The starting design was a nanobody that sat with its CDR3 along a strand of bacterial GTP cyclohydrolase 1. All structures and binding outcomes here were computed, and nothing was measured.

Target sequence: MTRTPQPSNFPEGPMPDSHRGETTSGEQNMEQLERAFELLIEGLGLDRSDSHLQDTPRRAAEAWAKELCAGLNGPQFRLTTFPVESEADSSMVALQQIPVKSICAHHLLPILGWATVAYVPNGQLCGLSKLSRVVDHFARRPQVQERLTNQIADFLQTGLHPQGVAVQVKASHMCMELRGVNHTGLMTTSTLRGVFLEDTTLREEFMQLANNGK

Starting nanobody, numbered sequentially: QVQLQESGGGLVQAGGSLRLSCTTSGRTSSIYELSWFRQAPGEEREFVGAIIPKYGATDYADSVKGRFTISRDNAKNTFYLQMNSLKTEDTAVYYCAAFVLVSSSYAVFFIYWGQGTQVTVSS

Here is the predicted structure of the unmutated complex.
């Protein structure tokens, strides 16, 4: 009888960590976030008896954990692929106008914009909604826009084994609009892999799509 | 261009069933993938499931797998989300999203969204 070991068959032995702090099923991280926002309000010299600030620590902690940084604690997902009717008419697959909602790692201020994601299949496709979910996964955390762009490309390269990947992100950084120079321009970052580096026509087509999308 | 309209939302008790519809119009033959998303108050929009009719491919979030099914009726240009064994955690606004081919030279796609329909699951 032949049986393949399954990952779930590995016993989860007791961790040799008996000194962990008091833990209540997942609520401990939320308590720390609420306390951080309480301290922020106090540090700014604000009065929590203000009815608009009474629930701010809880509301801010929830928004940060459940929305702004959802990518940090979300379940792992994998790229499910399916075969494509081969080389014929699928030299580049591209999805435009993927929302990017992120936080700048340096000042924790918003980064808002759009991504264009493309790949050239090597016999396999993924669902288009997966492309948008990959962007969200990496965007919803403290980020640097260049790193975000590269992480999306690397994940697709590894999961699809494509002939090439191209990713462009165009976003506004609130730290530039709200601090100092009050700049309103878009920062553009691009990452190209494989055939997008070698085929000038393909690269130009991608850049044209990305610049014409949001 | 493609327009999407969700319908079929409403109030249902836990353990019950509900079927949502996404009626499509415009260049519906260019729809490559139809997906359902949902958003509960104070949370980000989350993936529910998708169908890619050309390849007979479906995919579902783990939280709904086995309970939700996506299907379509080409004669009515309508996609369905059948939701069974509903839980209070399924309470959300449900959106359909269409991924539409916009250039035949390359497989270039654009996302179109519906307006959403409310589903409320009471205990």
């Amino acid at each position: 009888m032949t049986r393949t070991p399954q990952p779930s068959n590995f016993p989860e032995g007791p961790m040799p960590d008996s000194h962990r702090g008091e833990t209540t099923s997942g609520e401990q991280n939320m308590e720390q976030l609420e306390r951080a926002f309480e301290l922020l309000i106090e540090g700014l010299g604000l009065d929590r008896s203000d009815s608009h600030l009474q629930d701010t620590p809880r509301r801010a902690a929830e928004a940060w954990a459940k929305e702004l940084c959802a990518g940090l604690n979300g379940p792992q997902f994998r790229l499910t692929t399916f075969p494509v009717e081969s080389e014929a008419d699928s030299s580049m697959v591209a999805l435009q106008q993927i929302p990017v909602k992120s936080i700048c790692a340096h000042h924790l201020l918003p980064i808002l914009g759009w991504a264009t994601v493309a790949y050239v299949p090597n016999g396999q496709l993924c669902g288009l909604s997966k492309l948008s979910r990959v962007v969200d996964h990496f965007a919803r955390r403290p980020q640097v826009q260049e790193r975000l762009t590269n992480q999306i490309a690397d994940f697709l390269q590894t999961g699809l084994h494509p002939q090439g990947v191209a990713v462009q992100v165009k976003a506004s950084h609130m730290c530039m609009e709200l601090r100092g120079v009050n700049h309103t321009g878009l920062m553009t970052t691009s990452t190209l892999r494989g055939v997008f580096l070698e085929d000038t026509t393909l690269r130009e087509e991608f850049m044209q799509l990305a610049n014409n999308g949001k | 261009q493609v327009q999407l309209q969700e319908s079929g939302g409403g109030l249902v008790q836990a353990g019950g069933s509900l079927r949502l519809s996404c009626t499509t119009s415009g260049r519906t033959s260019s729809i490559y993938e139809l997906s359902w998303f949902r958003q509960a108050p104070g949370e980000e929009r989350e993936f529910v499931g998708a169908i890619i009719p050309k390849y007979g491919a479906t995919d579902y979030a783990d939280s709904v797998k086995g309970r939700f099914t996506i299907s379509r009726d080409n004669a009515k240009n309508t996609f369905y989300l059948q939701m069974n064994s509903l839980k209070t955690e399924d309470t959300a606004v449900y959106y359909c999203a269409a991924f539409v081919l916009v250039s035949s030279s390359y497989a270039v796609f654009f996302i179109y969204w519906g307006q959403g329909t409310q589903v409320t699951v009471s205990s």

Binder A107 and F109 made backbone hydrogen bonds to target M92, A94 and Q96, while binder Y32, F99, F109 and I111 covered a hydrophobic patch formed by target L95 and L128. In CDR2, I52 and Y55 leaned on target F82. Binder E33 hydrogen-bonded to the start of a target helix at L128 and S129, and salt bridges joined binder D59 to target K130 and R133, and binder E44 to target R140.

I'd call the first mutant, Y to W at position 32, a loser for predicted binding. The larger CDR1 ring kept target L128 and reached L125, but binder A107 lost its backbone bond to target M92, and binder F109 came off target V93. Those losses may have outweighed the added contact.

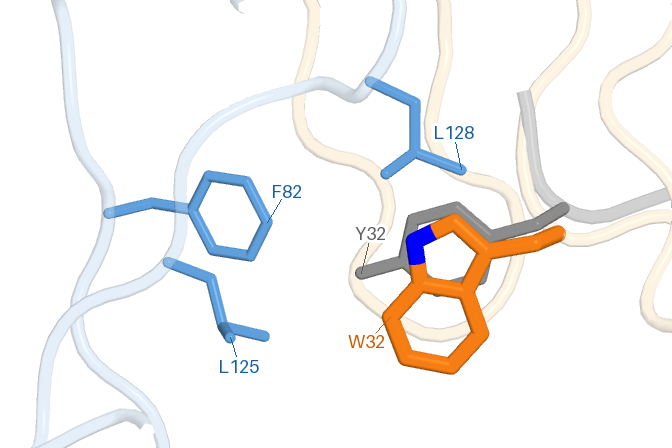
Y to W at position 32, with the old side chain gray, the new one orange, and target F82, L125 and L128 blue. Each close-up shows one of several predicted models, with close polar atoms joined by dashes; the description keeps to bonds found in a majority of the models.

In silico, affinity improved over the running best with F to Q at position 110. The phenylalanine had rested on target Q97; glutamine kept that contact and added a hydrogen bond to Q96. An amide probably suited this polar stretch better, and the replacement was carried forward.

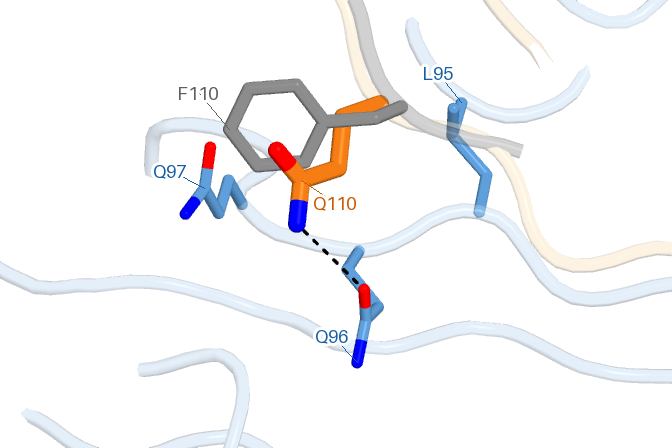
F to Q at position 110, with target L95, Q96 and Q97.

The next replacement was S to Y at position 35, and the predicted outcome was a steep decline in binding. The serine had only grazed target S129, and with tyrosine the complex could not be placed reliably. There may have been no room for a ring.

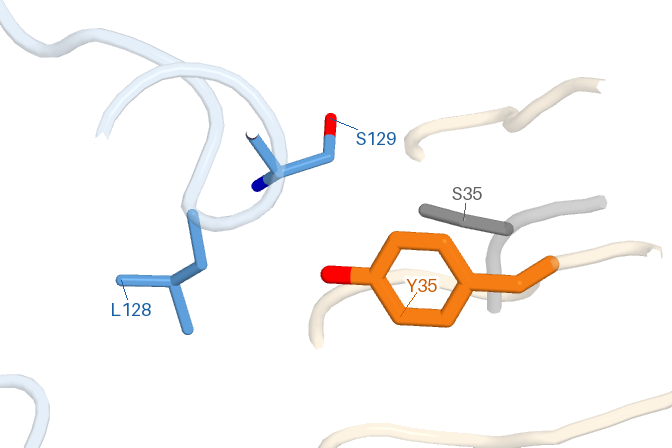
S to Y at position 35, with target L128 and S129.

I'd call the mutant combining K to G at position 54, D to E at position 59 and A to V at position 107 a heavy loser for modelled binding. Glycine gave up a faint contact with target D89. Glutamate bridged to target R133 as well as K130, and valine stayed against target V93 but lost the backbone bond to M92. That bond or a floppier CDR2 could have mattered, but no single replacement could be blamed.

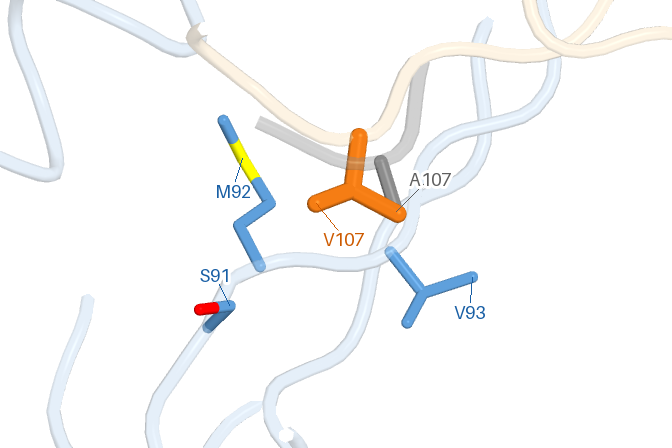
A to V at position 107, with target S91, M92 and V93.

With V to Y at position 108, computed affinity declined relative to the running best. Valine had touched both target Q96 and the helix residue L209, whereas tyrosine held only Q96. Losing that hydrophobic contact may have contributed, as may a shift in the contacts of binder E44.

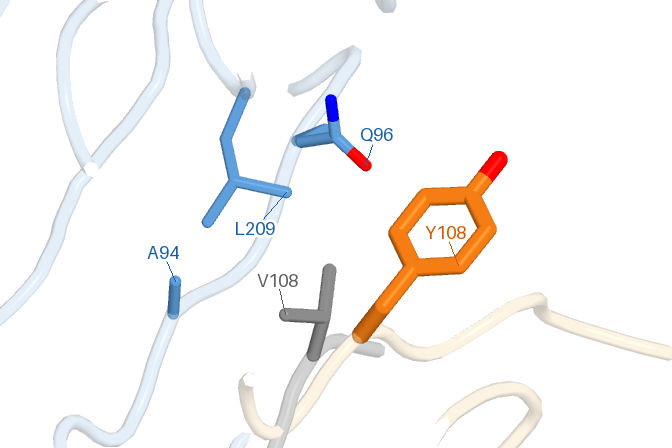
V to Y at position 108, with target A94, Q96 and L209.

Another mutant carried V to F at position 108, and the result was a decline in predicted binding. This ring kept target L209 and found M92 and A94, but let go of Q96. Extra hydrophobic contact apparently did not make up for the valine's fit.

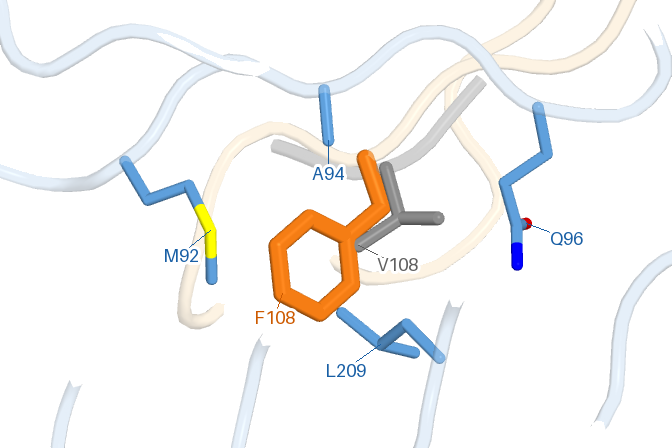
V to F at position 108, with target M92, A94, Q96 and L209.

I'd count V to W at position 108 a loser for expected binding. The indole lay against target M92, E205 and L209, away from Q96, while binder Y106 and A107 lost their hold on target M92. None of the three aromatics spanned target Q96 and L209 as valine had, which suggested a site for a compact side chain.

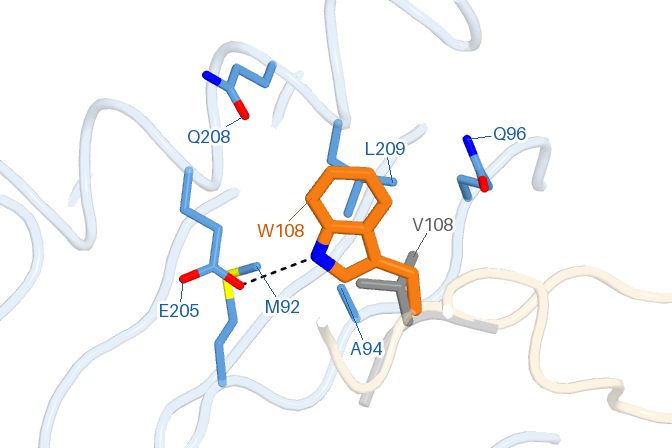
V to W at position 108, with target M92, Q96, E205 and L209.

For the mutant with L to R at position 101, S to R at position 105 and A to L at position 107, modelled affinity rose above the running best. Neither position 101 nor 105 touched the target consistently, before or after. Leucine preserved alanine's two backbone bonds and its contact with target V93, and also reached D89. Elsewhere, binder Y55 gained target E85, and binder V108 gained target A94. Leucine offered the most visible explanation, but it was never tested alone, and all three replacements were kept.

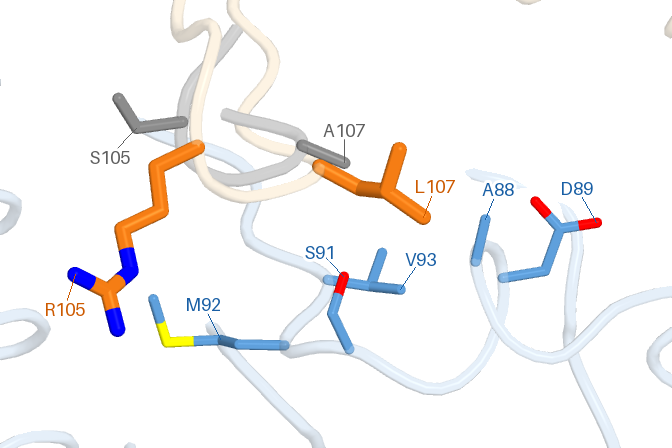
A to L at position 107 and S to R at position 105, with target D89, M92 and V93.

The binder then received I to V at position 52, and predicted binding was essentially unchanged. The shorter side chain no longer reached target F82, while binder Y55 picked up target V84, perhaps in compensation. The running best retained isoleucine.

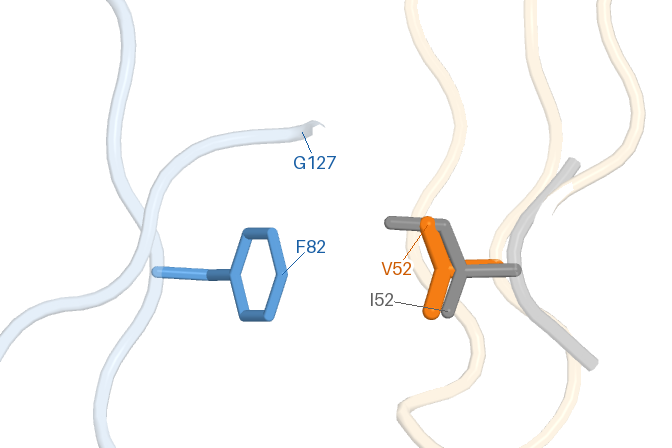
I to V at position 52, with target F82 and G127.

I'd call Y to W at position 32, tried on this newer background, a winner for predicted binding. Tyrosine had touched target L128 alone; tryptophan added D89, and binder Y55 gained target V84. This time the CDR3 backbone bond to target M92 survived. The intervening replacements may have let the larger ring settle without disturbing the strand pairing, and it joined the running best.

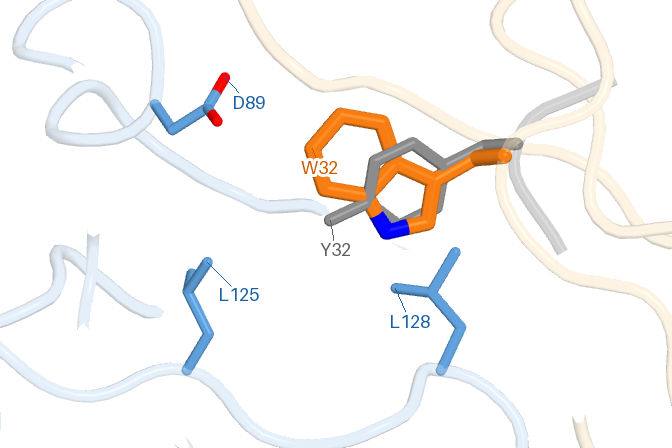
Y to W at position 32, with target D89, L125 and L128.

In silico, the mutant with Y to F at position 55, F to Y at position 109 and I to Q at position 111 fell far below the running best in affinity. Binder Y55 had by now nestled among target F82, V84 and L125, hydrogen-bonding to D89 and the E85 backbone. Phenylalanine, lacking the hydroxyl, made no lasting contact, and a salt bridge from binder K54 to target D89 also went. Binder Y109 kept its backbone bonds, but Q111 only skimmed target L95, where isoleucine had packed. I suspected positions 55 and 111, though their effects were not separated.

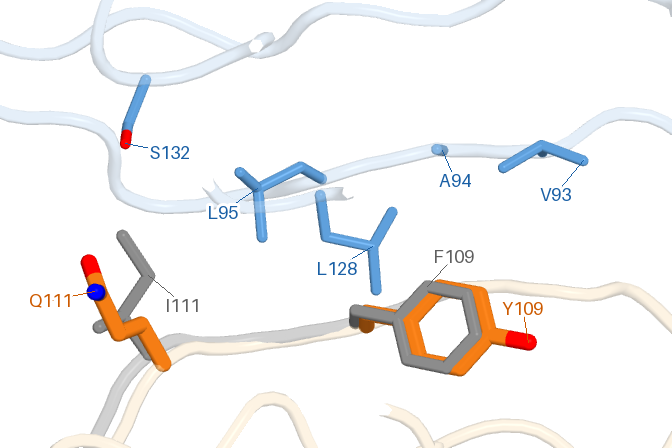
F to Y at position 109 and I to Q at position 111, with target V93, A94, L95 and L128.

The next replacement, Y to N at position 55, brought a decline in computed binding. Asparagine merely brushed target E85, and binder W32 came away from target D89 and L128. Although polar, asparagine was probably too short to stand in for either the ring or its hydroxyl.

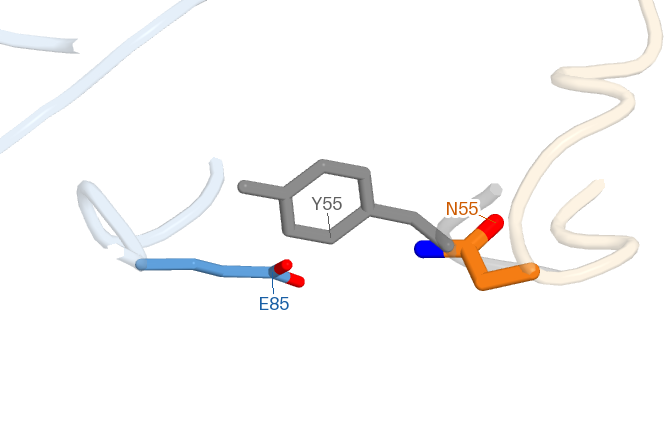
Y to N at position 55, with target E85 and the old binder superimposed on the new pose.

I'd call F to E at position 109 a loser by a wide margin for predicted binding. Glutamate still touched target L128 and added L95, but the backbone bonds to A94 and Q96 were gone. Burying a carboxylate among leucines is costly, and that plausibly pulled CDR3 out of its pairing.

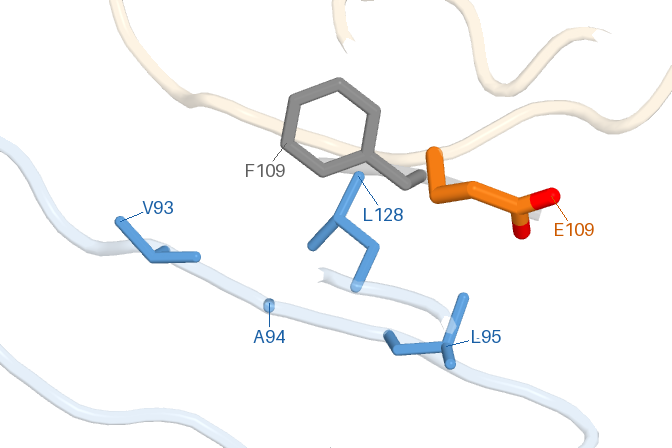
F to E at position 109, with target V93, A94, L95 and L128.

With Y to M at position 55, Y to V at position 106 and Q to N at position 110, modelled affinity dropped sharply from the running best. Of tyrosine's many partners, methionine retained only target F82. Valine scarcely reached target M92 and E205, where the ring had rested, and asparagine kept target Q97 but lost the hydrogen bond to Q96. Each replacement gave something up, so the cost may have been shared.

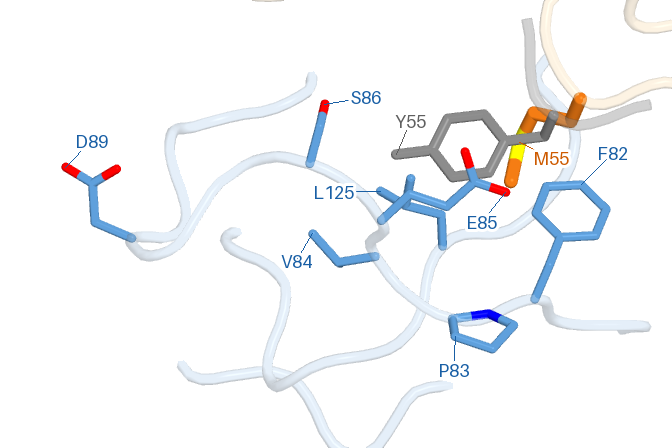
Y to M at position 55, with target F82, V84, E85, D89 and L125.

Another mutant combined W to E at position 32, Y to F at position 55 and L to G at position 107, and the predicted outcome was weaker binding. Glutamate lost tryptophan's contacts with target D89 and L128. Phenylalanine held target F82 and L125 but made neither of tyrosine's hydrogen bonds, and glycine kept the backbone pairing without leucine's packing on target D89 and V93. Any of these losses could have contributed.

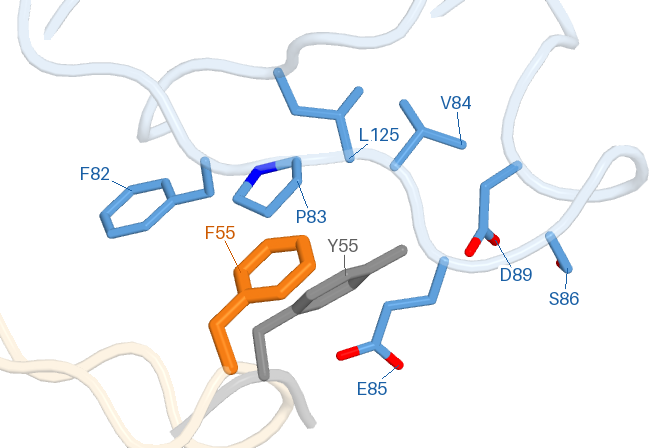
Y to F at position 55, with target F82, E85, D89 and L125.

The best design overall therefore carried Y to W at position 32, L to R at position 101, S to R at position 105, A to L at position 107 and F to Q at position 110. Its interface was modelled with confidence, and it was predicted to bind far better than the start.

Final sequence: QVQLQESGGGLVQAGGSLRLSCTTSGRTSSIWELSWFRQAPGEEREFVGAIIPKYGATDYADSVKGRFTISRDNAKNTFYLQMNSLKTEDTAVYYCAAFVRVSSRYLVFQIYWGQGTQVTVSS

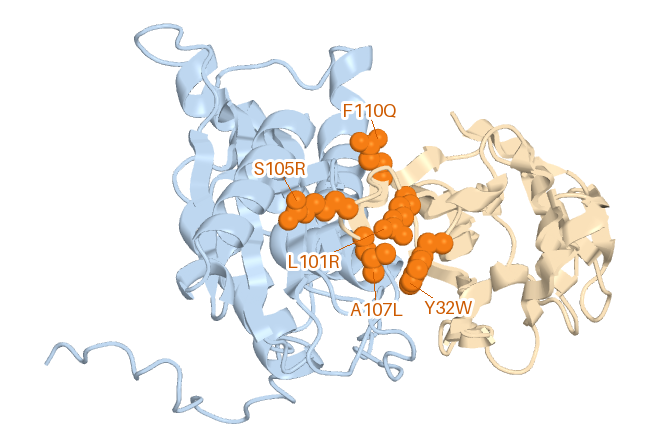
The final complex, with the target pale blue, the binder pale orange and the side chains that differ from the start as orange spheres.

The predictions favored a binder whose CDR3 backbone paired with target M92, A94 and Q96 through positions 107 and 109. Along that binder stretch they preferred a compact valine at 108, a hydrophobic ring at 109 and a glutamine at 110 long enough to bond to target Q96. Binder Y106, L107 and I111 supplied flanking packing, though they were only changed in combinations. Beside the target loop from F82 to D89, the models favored tyrosine at binder position 55, for both ring and hydroxyl, and tryptophan at 32, but only with the revised CDR3. The binder's acidic E33, E44 and D59 remained as partners for target S129, R140 and K130, respectively. The predictions argued against aromatic bulk at binder positions 35 and 108, a negative charge at 109, and replacements that added side-chain contact at the expense of the backbone pairing.